# A nanobody against the strands of a UPF0235 protein

A phenylalanine projects from a strand of the target, UPF0235 protein A2X36_14410 from unclassified Elusimicrobiota, at a site it shares with isoleucines and charged side chains. The binder is a nanobody of 122 residues, with three binding loops called CDR1, CDR2 and CDR3.

Target sequence: MTGVPPRIEAAVFLKLRVHPGSKKDSIAKTGPDRYEISVRAPAENGRANAACLDLLGRELGVPPRSIRLIKGGKSPSKIVEVLQR

Starting nanobody: QVQLQESGGGSVQPGGSLTLSCAASGYTDSIYYIGWFRQAPGKENEGVAAIGTETGSATYADSVKGRFTISRDNAKDTVYLRMNSLKPEDTAIYYCASKDADDDDPNEYGYWGQGTQVTVSS

This is the structural model for those sequences.
């Protein structure tokens, strides 16, 4: 392998561990590209996902629409794409 | 582990078309992103196109927009690069690569194919 190839995407990916139905909303950075997130919202019908992206957006200083869930929609372990500006 | 195999390379005249395939095999359930890269003689590697395997969201390098189309076949763990209006500048070895949710670094392409040659010349 000869060096690191250039990135085509204009985005950064983050790994999330999400706990729905928690007593309070919280977010903690647990590594360079990793977050652990608790939300009061329940898991059903994407509500925890929406609350998670909103909380992450506030933590990162970006609008939630700049954050796209790309894997783990029904799982506590998620990959999101964050568009960089 | 995951193995990626490119196919569909070959020689064509300028203005011609080719479709490349990237077939993923092994433990593919955790793949979430597949990209195409190329390296031309005397040039650095460059990204060509990429697609999210669950979202279908595609991204293209400016040099290929409007000429190349990346797509996926969810049933077969296969990603395609349809290349139209080929130019001599598109001559390169083309590689596919994937991102896997089980990798520690979500921003690295962890698996790479061996490459397929595309030659555009008169």
């Amino acid at each position: 392998m000869t060096g690191v190839p250039p990135r085509i995407e204009a985005a950064v990916f983050l790994k999330l561990r999400v706990h729905p139905g928690s007593k309070k909303d919280s977010i903690a950075k647990t590594g360079p590209d990793r977050y652990e997130i608790s939300v009061r919202a329940p898991a059903e019908n994407g509500r925890a996902n929406a609350a998670c992206l909103d909380l992450l957006g506030r933590e990162l200083g970006v609008p939630p629409r700049s954050i796209r869930l790309i894997k783990g929609g029904k799982s506590p372990s998620k990959i999101v794409e964050v568009l960089q500006r | 582990q995951v193995q990626l195999q490119e196919s569909g390379g070959g020689s064509v005249q300028p203005g011609g078309s080719l479709t490349l395939s990237c077939a993923a095999s092994g433990y593919t359930d955790s793949i979430y992103y597949i990209g195409w890269f190329r390296q031309a003689p005397g040039k650095e590697n460059e990204g060509v196109a990429a697609i999210g395997t669950e979202t279908g969201s595609a991204t293209y390098a400016d040099s290929v927009k409007g000429r190349f189309t990346i797509s996926r076949d969810n049933a077969k763990d296969t990603v395609y690069l349809r290349m139209n209006s080929l130019k001599p500048e598109d001559t390169a070895i083309y590689y596919c690569a994937s991102k896997d949710a089980d990798d520690d670094d979500p921003n690295e392409y962890g698996y790479w194919g061996q490459g397929t040659q595309v030659t555009v010349s008169s």

That phenylalanine is the target's F13, and the starting nanobody reaches it with both CDR1 and CDR3, while CDR2 lies against the target's I70 and K71. All structures and binding changes here are computed predictions, not laboratory observations. Each mutant is made by substitution in the template, meaning the best nanobody so far.

## The loops around the target's F13

What happens when Y32W in CDR1 is combined with D104W and P106K in CDR3?

Predicted binding is weaker. In the template, Y32 rests against the target's F13, I70, K71 and I79, D104 forms a salt bridge and a backbone hydrogen bond with the target's R34, and P106 fits against the target's F13, L14, K15 and D33. The mutant cannot be placed reliably, so its contacts are unknown. Added bulk, a lost charge pair and a looser loop could all contribute.

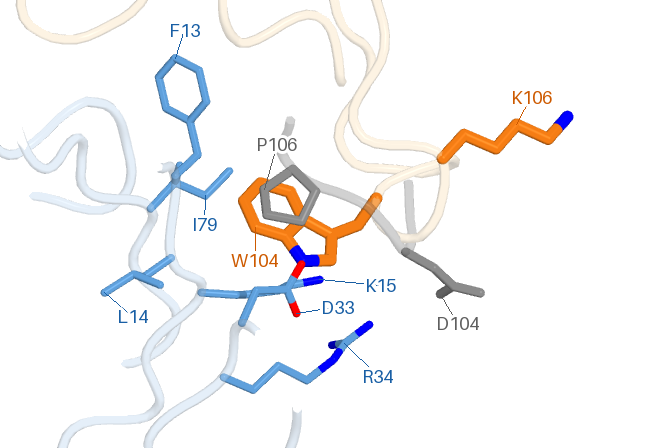
D104W and P106K are shown near the target's F13, L14, K15, D33, R34 and I79, with old side chains in gray, new ones in orange and target residues in blue. In every panel, a dashed line is a polar contact in that particular model; the discussion ignores those that don't recur across predictions.

How does the nanobody fare with Y33F in CDR1 and D105G in CDR3?

Predicted affinity falls sharply. The binder's Y33 touches the target's E9 and F13, while its D105 sits near a like charge, the target's D33. Removing that repulsion might seem helpful, but no dependable structure of the complex emerges. Glycine may make CDR3 too flexible, or the tyrosine hydroxyl may matter.

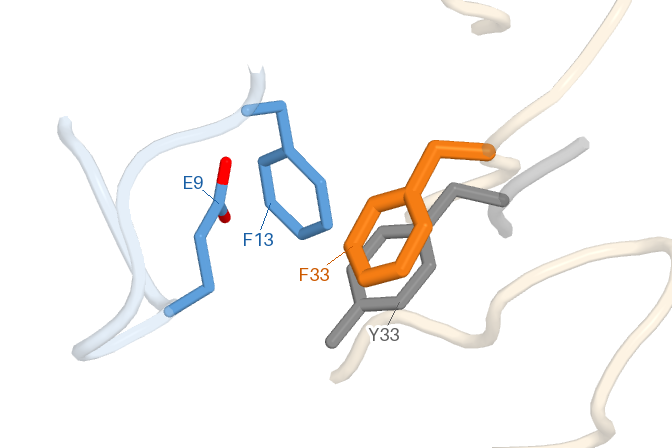
Y33F is shown beside the target's E9 and F13.

What do two tyrosines in CDR3, K99Y and P106Y, do?

They are predicted to diminish binding greatly. The template's K99 pairs with the target's E9 and, like P106, leans on the target's F13. Tyrosine cannot supply the positive charge, and two large rings may crowd this spot, although the mutant's position is too uncertain to show it.

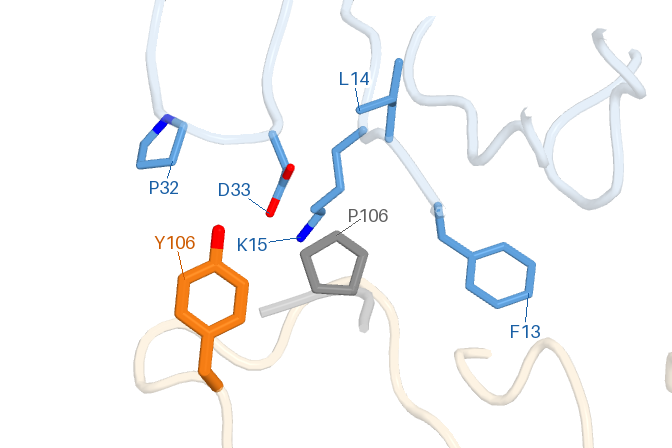
P106Y is laid onto the template's pose, with the target's F13, L14, K15, P32 and D33.

What is the effect of Y32F alone in CDR1?

Predicted affinity rises, and this mutant becomes the template. F32 touches the same target residues as the tyrosine: F13, I70, K71 and I79. The contacts therefore do not explain the gain, but a ring without a hydroxyl plausibly suits these largely nonpolar surroundings, since burying a polar group costs energy unless it finds a partner.

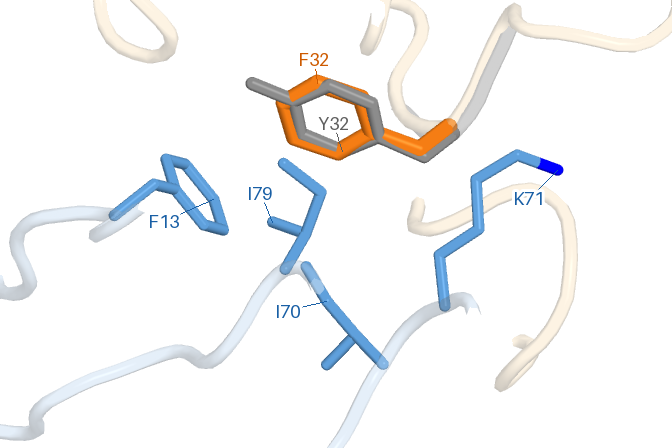
Y32F appears among the target's F13, I70, K71 and I79.

## CDR2 and the backbone contacts of its neighbors

What follows from a substitution in each loop: D29L, T59S and P106N?

The mutant is predicted to bind far worse. In the template, D29 makes a backbone hydrogen bond to the target's K71, T59 touches the target's I8 and E9, and P106 lies against the target's F13, K15 and D33. The new contacts cannot be assigned. Serine removes a methyl group and asparagine replaces a rigid, nonpolar ring, so poorer packing is one possible cause.

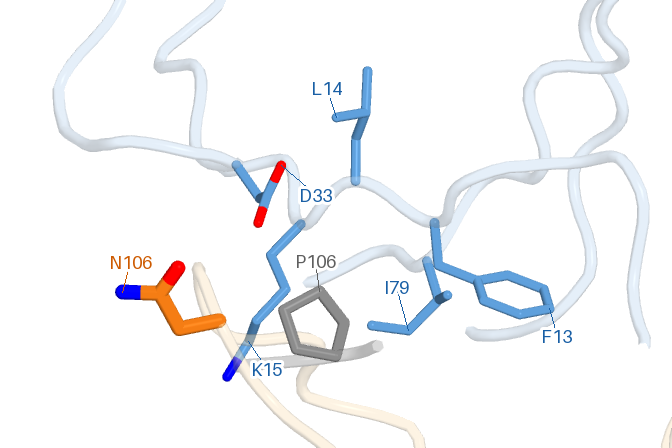
P106N is overlaid on the template's pose near the target's F13, L14, K15, D33 and I79.

How does T55V in CDR2 affect binding?

Predicted binding is about the same, so the template keeps threonine. T55 rests on the target's I70, whereas the similarly sized valine only grazes L69 and I70. Elsewhere, the binder's N107 gains contact with the target's V12. Exchanging a hydroxyl for a methyl apparently matters little here.

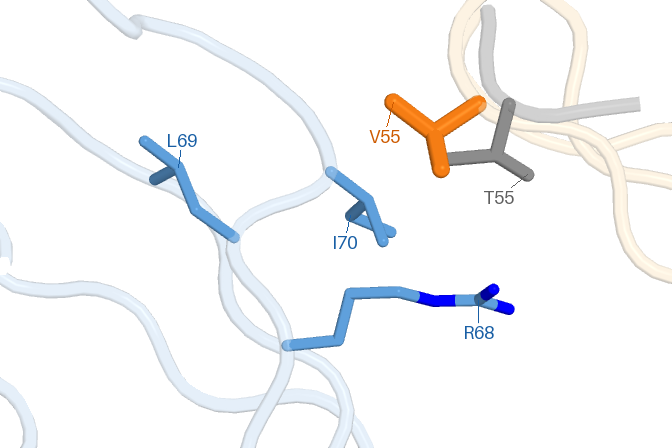
T55V is shown with the target's R68, L69 and I70.

What comes of pairing K99V with N107W in CDR3?

The modelled interaction gets much weaker. Both original side chains touch the target's F13, and the binder's N107 also hydrogen bonds to its backbone. Valine has less reach than lysine, and tryptophan is unlikely to reproduce the geometry of a small amide. Without a trustworthy bound structure, both explanations remain inferences.

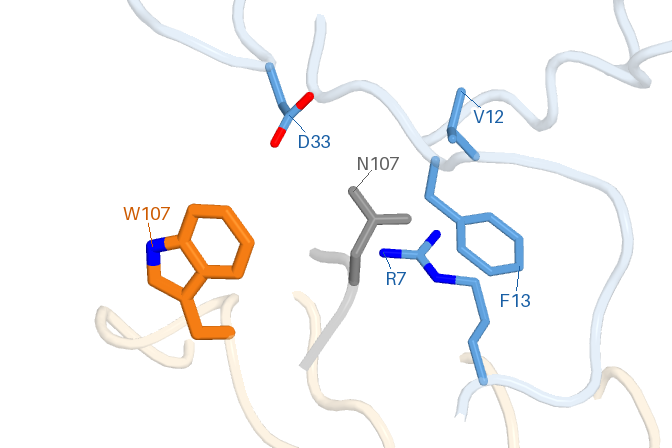
N107W is placed on the template's pose beside the target's R7, V12, F13 and D33.

What does S57R do in CDR2?

Predicted affinity is essentially unchanged, and the substitution is not kept. Serine hydrogen bonds to the target's R68. Arginine gives up that bond and forms a salt bridge with the target's E81, but it also brings its positive charge close to R68. The gain and the costs seem to cancel.

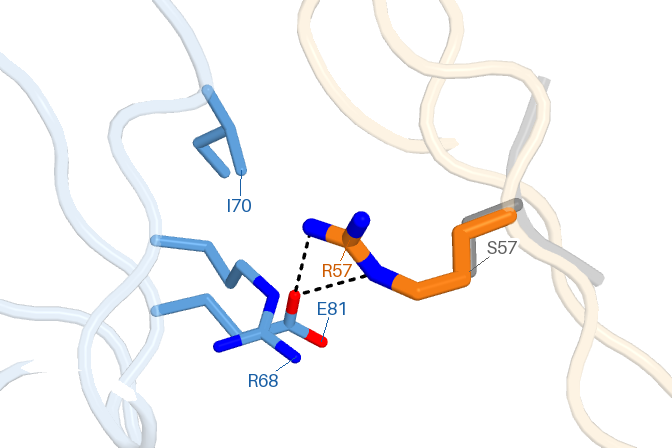
S57R appears with the target's R68, I70 and E81.

How do D29M in CDR1 and P106G in CDR3 perform together?

Predicted binding is much weaker, and the mutant has no clear placement on the target. The template's D29 holds the target's K71 through a backbone hydrogen bond, which methionine could in principle keep. Glycine, however, removes the ring that meets the target's F13, K15 and D33, and frees the loop to move. That makes P106G the likelier cause, though it is not tested alone.

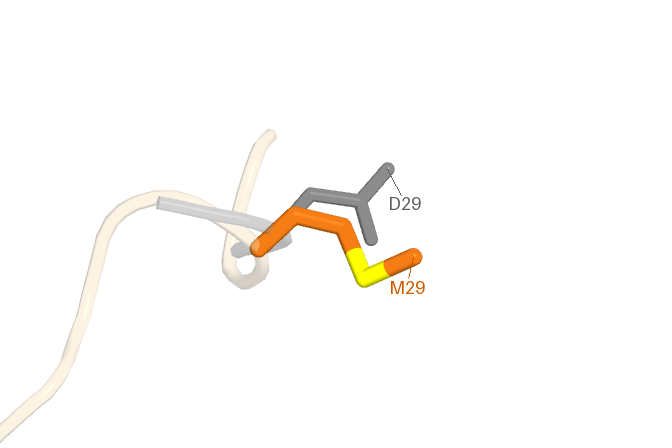
D29M is laid onto the template's pose, with no target residue close enough to be drawn.

What if CDR3 takes K99T and N107D?

The pair is predicted to diminish binding severely. The template's K99 and N107 both contact the target's F13, and where their replacements sit is uncertain. Threonine is much shorter than lysine. Aspartate has the shape of asparagine but lacks its hydrogen bond donor, so it may lose the bond to the F13 backbone while adding negative charge near the target's D33.

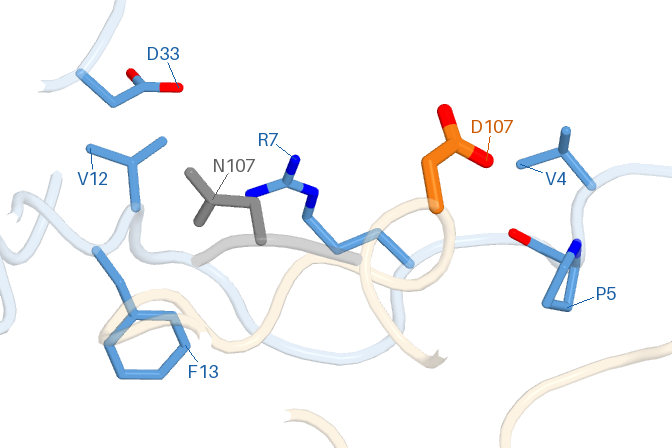
N107D is overlaid on the template's pose with the target's V4, P5, R7, V12, F13 and D33.

What results from combining G52R, T55V and S57R in CDR2?

The combination is predicted to boost binding, and all three substitutions enter the template. G52 has no steady target contact, but R52 forms salt bridges with the target's E9 and E81 and lies against I70. V55 rests on I70 as threonine does. R57 trades serine's hydrogen bond to the target's R68 for a salt bridge with E81, and lies alongside R68 despite their like charges.

Because T55V and S57R are each neutral alone, the arginine that reaches two acidic residues from position 52 is a plausible source of the gain. It may still depend on the other two substitutions.

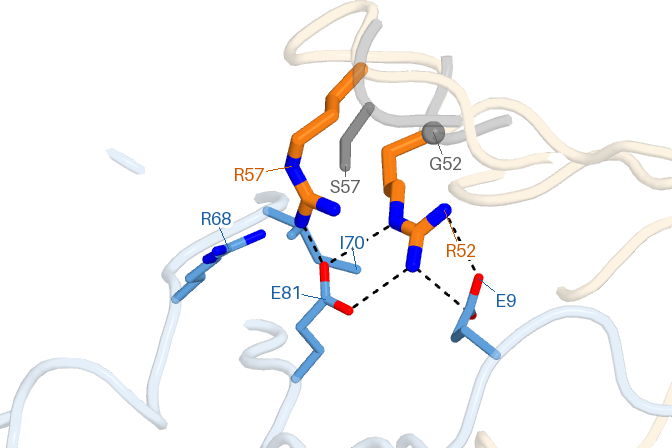
S57R and G52R are shown with the target's E9, R68, I70 and E81.

## The surface from the target's K71 across to F13

How does binding respond to D29Y, V55F and N107S, one in each loop?

Predicted affinity falls steeply. The template's D29 bonds through the backbone to the target's K71, V55 sits on the target's I70, and N107 both touches and hydrogen bonds to the target's F13. Phenylalanine may be too large for position 55, and serine too short for 107. No reliable complex is available to distinguish these possibilities.

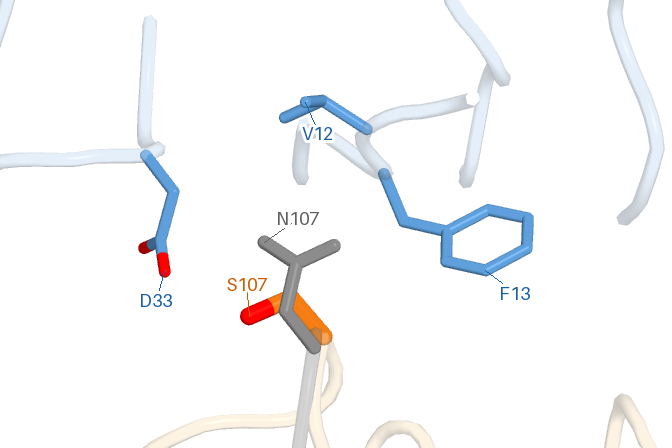
N107S is placed on the template's pose near the target's V12, F13 and D33.

What happens with I31Y in CDR1 and R57W in CDR2?

This mutant is predicted to bind much worse, and its arrangement on the target is unresolved. The binder's I31 only brushes the target's K71, while R57 lies along the target's R68 and pairs with E81. Tryptophan cannot form that salt bridge. Since serine serves about as well as arginine in an earlier template, crowding by either new ring may also be involved.

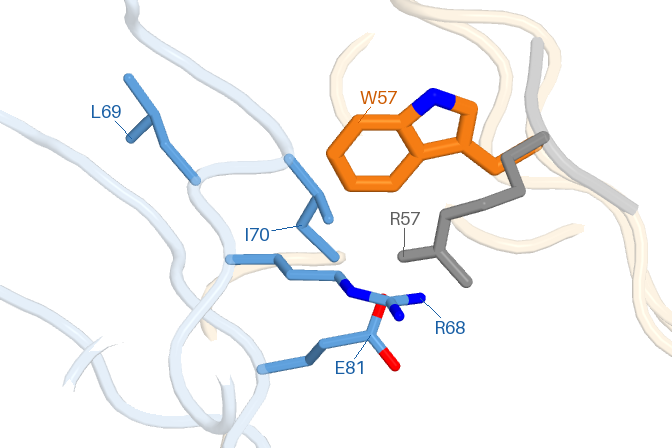
R57W is laid onto the template's pose beside the target's R68, L69, I70 and E81.

What does E54F do alongside R57S, a return to the original serine in CDR2?

The modelled interaction gets far weaker. The template's E54 lies against the target's K71, forms a salt bridge with it, and hydrogen bonds to the backbone of the target's G72. Phenylalanine can make neither polar interaction, and serine cannot replace the bridge from R57 to the target's E81. Losing these charge pairs is a reasonable explanation, though the mutant's own contacts are undetermined.

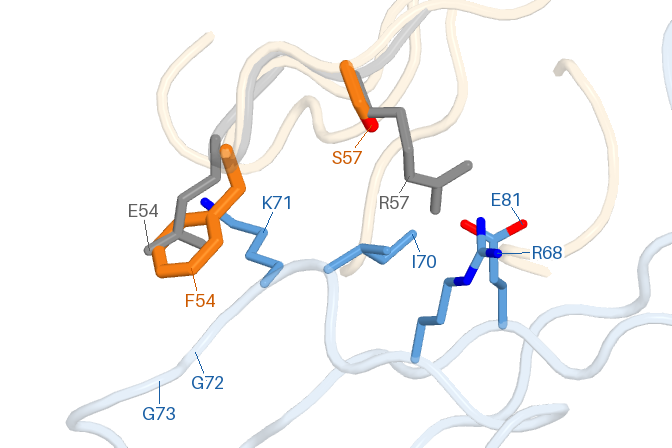
E54F and R57S are overlaid on the template's pose with the target's R68, I70, K71, G72, G73 and E81.

How does CDR3 fare with D102V and P106K?

Predicted binding is far weaker, with no convincing bound arrangement. The binder's D102 makes only a glancing contact with the target's K15, whereas P106 nestles against the target's F13, K15 and D33. Lysine could be repelled by K15, but mutants with tyrosine, asparagine or glycine at 106 also lose ground. The loss of proline's shape and rigidity would fit them all.

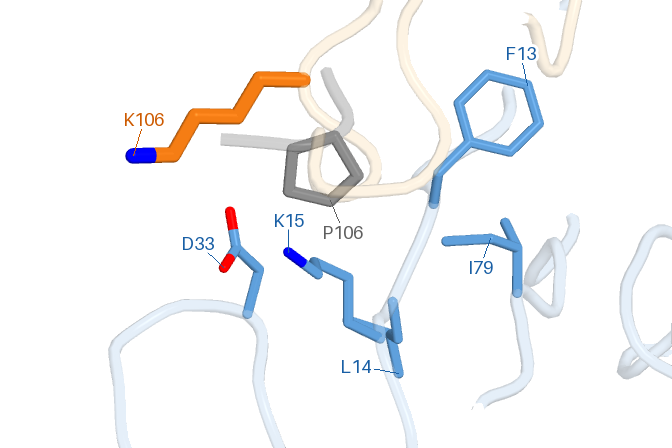
P106K is placed on the template's pose among the target's F13, L14, K15, D33 and I79.

What is the effect of D29W and Y33L in CDR1?

Predicted binding is stronger, and both substitutions are kept. W29 retains the backbone hydrogen bond to the target's K71. L33 touches the target's E9 as well as F13, where Y33 in this template touches only F13.

Nearby contacts shift too. The binder's R52 exchanges its salt bridge with the target's E9 for a hydrogen bond to that residue's backbone, and the binder's K99 pairs with E9. The binder's T59 leaves E9 and hydrogen bonds to the backbone of the target's I8. The smaller leucine may allow this rearrangement, but neither substitution can be credited separately.

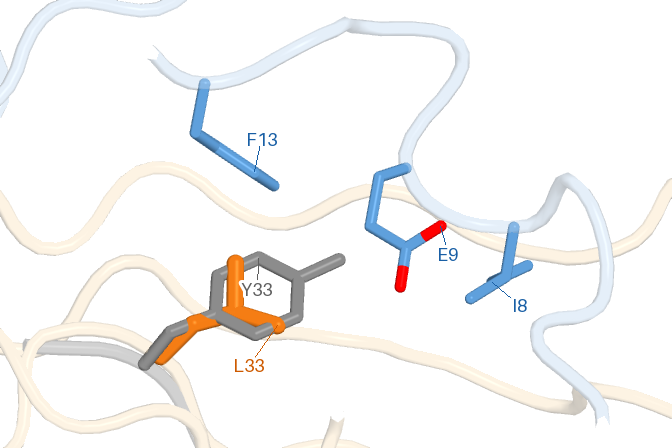
Y33L is shown with the target's I8, E9 and F13.

## The whole interface

The best design carries D29W, Y32F, Y33L, G52R, T55V and S57R. It is predicted to bind far better than the starting nanobody, and its interface is modelled with confidence.

Final nanobody: QVQLQESGGGSVQPGGSLTLSCAASGYTWSIFLIGWFRQAPGKENEGVAAIRTEVGRATYADSVKGRFTISRDNAKDTVYLRMNSLKPEDTAIYYCASKDADDDDPNEYGYWGQGTQVTVSS

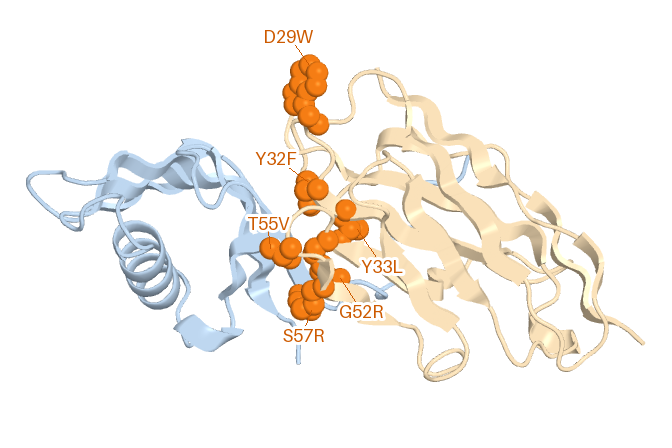
The whole final complex is shown with the target in pale blue, the binder in pale orange and the side chains that differ from the start as orange spheres.

What does this target want from a binder?

Around the target's F13, the predictions favor nonpolar CDR1 side chains, with phenylalanine at 32 and, together with W29, leucine at 33. They also favor the original CDR3: lysine at 99 to reach the target's E9 and F13, rigid proline at 106, and asparagine at 107 to bond with the F13 backbone.

In CDR2, they favor complementary charges around a compact residue at 55 that rests on the target's I70. Glutamate at 54 meets the target's K71, and arginines at 52 and 57 meet its E81, although the one at 57 brings no predicted gain alone.

The predictions argue against replacing the binder's K99, P106 or N107, putting glycine at 105 or 106, or placing aromatic rings at 54, 55 or 57. Each of these warnings comes from mutants with several substitutions, so the cost of any single one remains uncertain.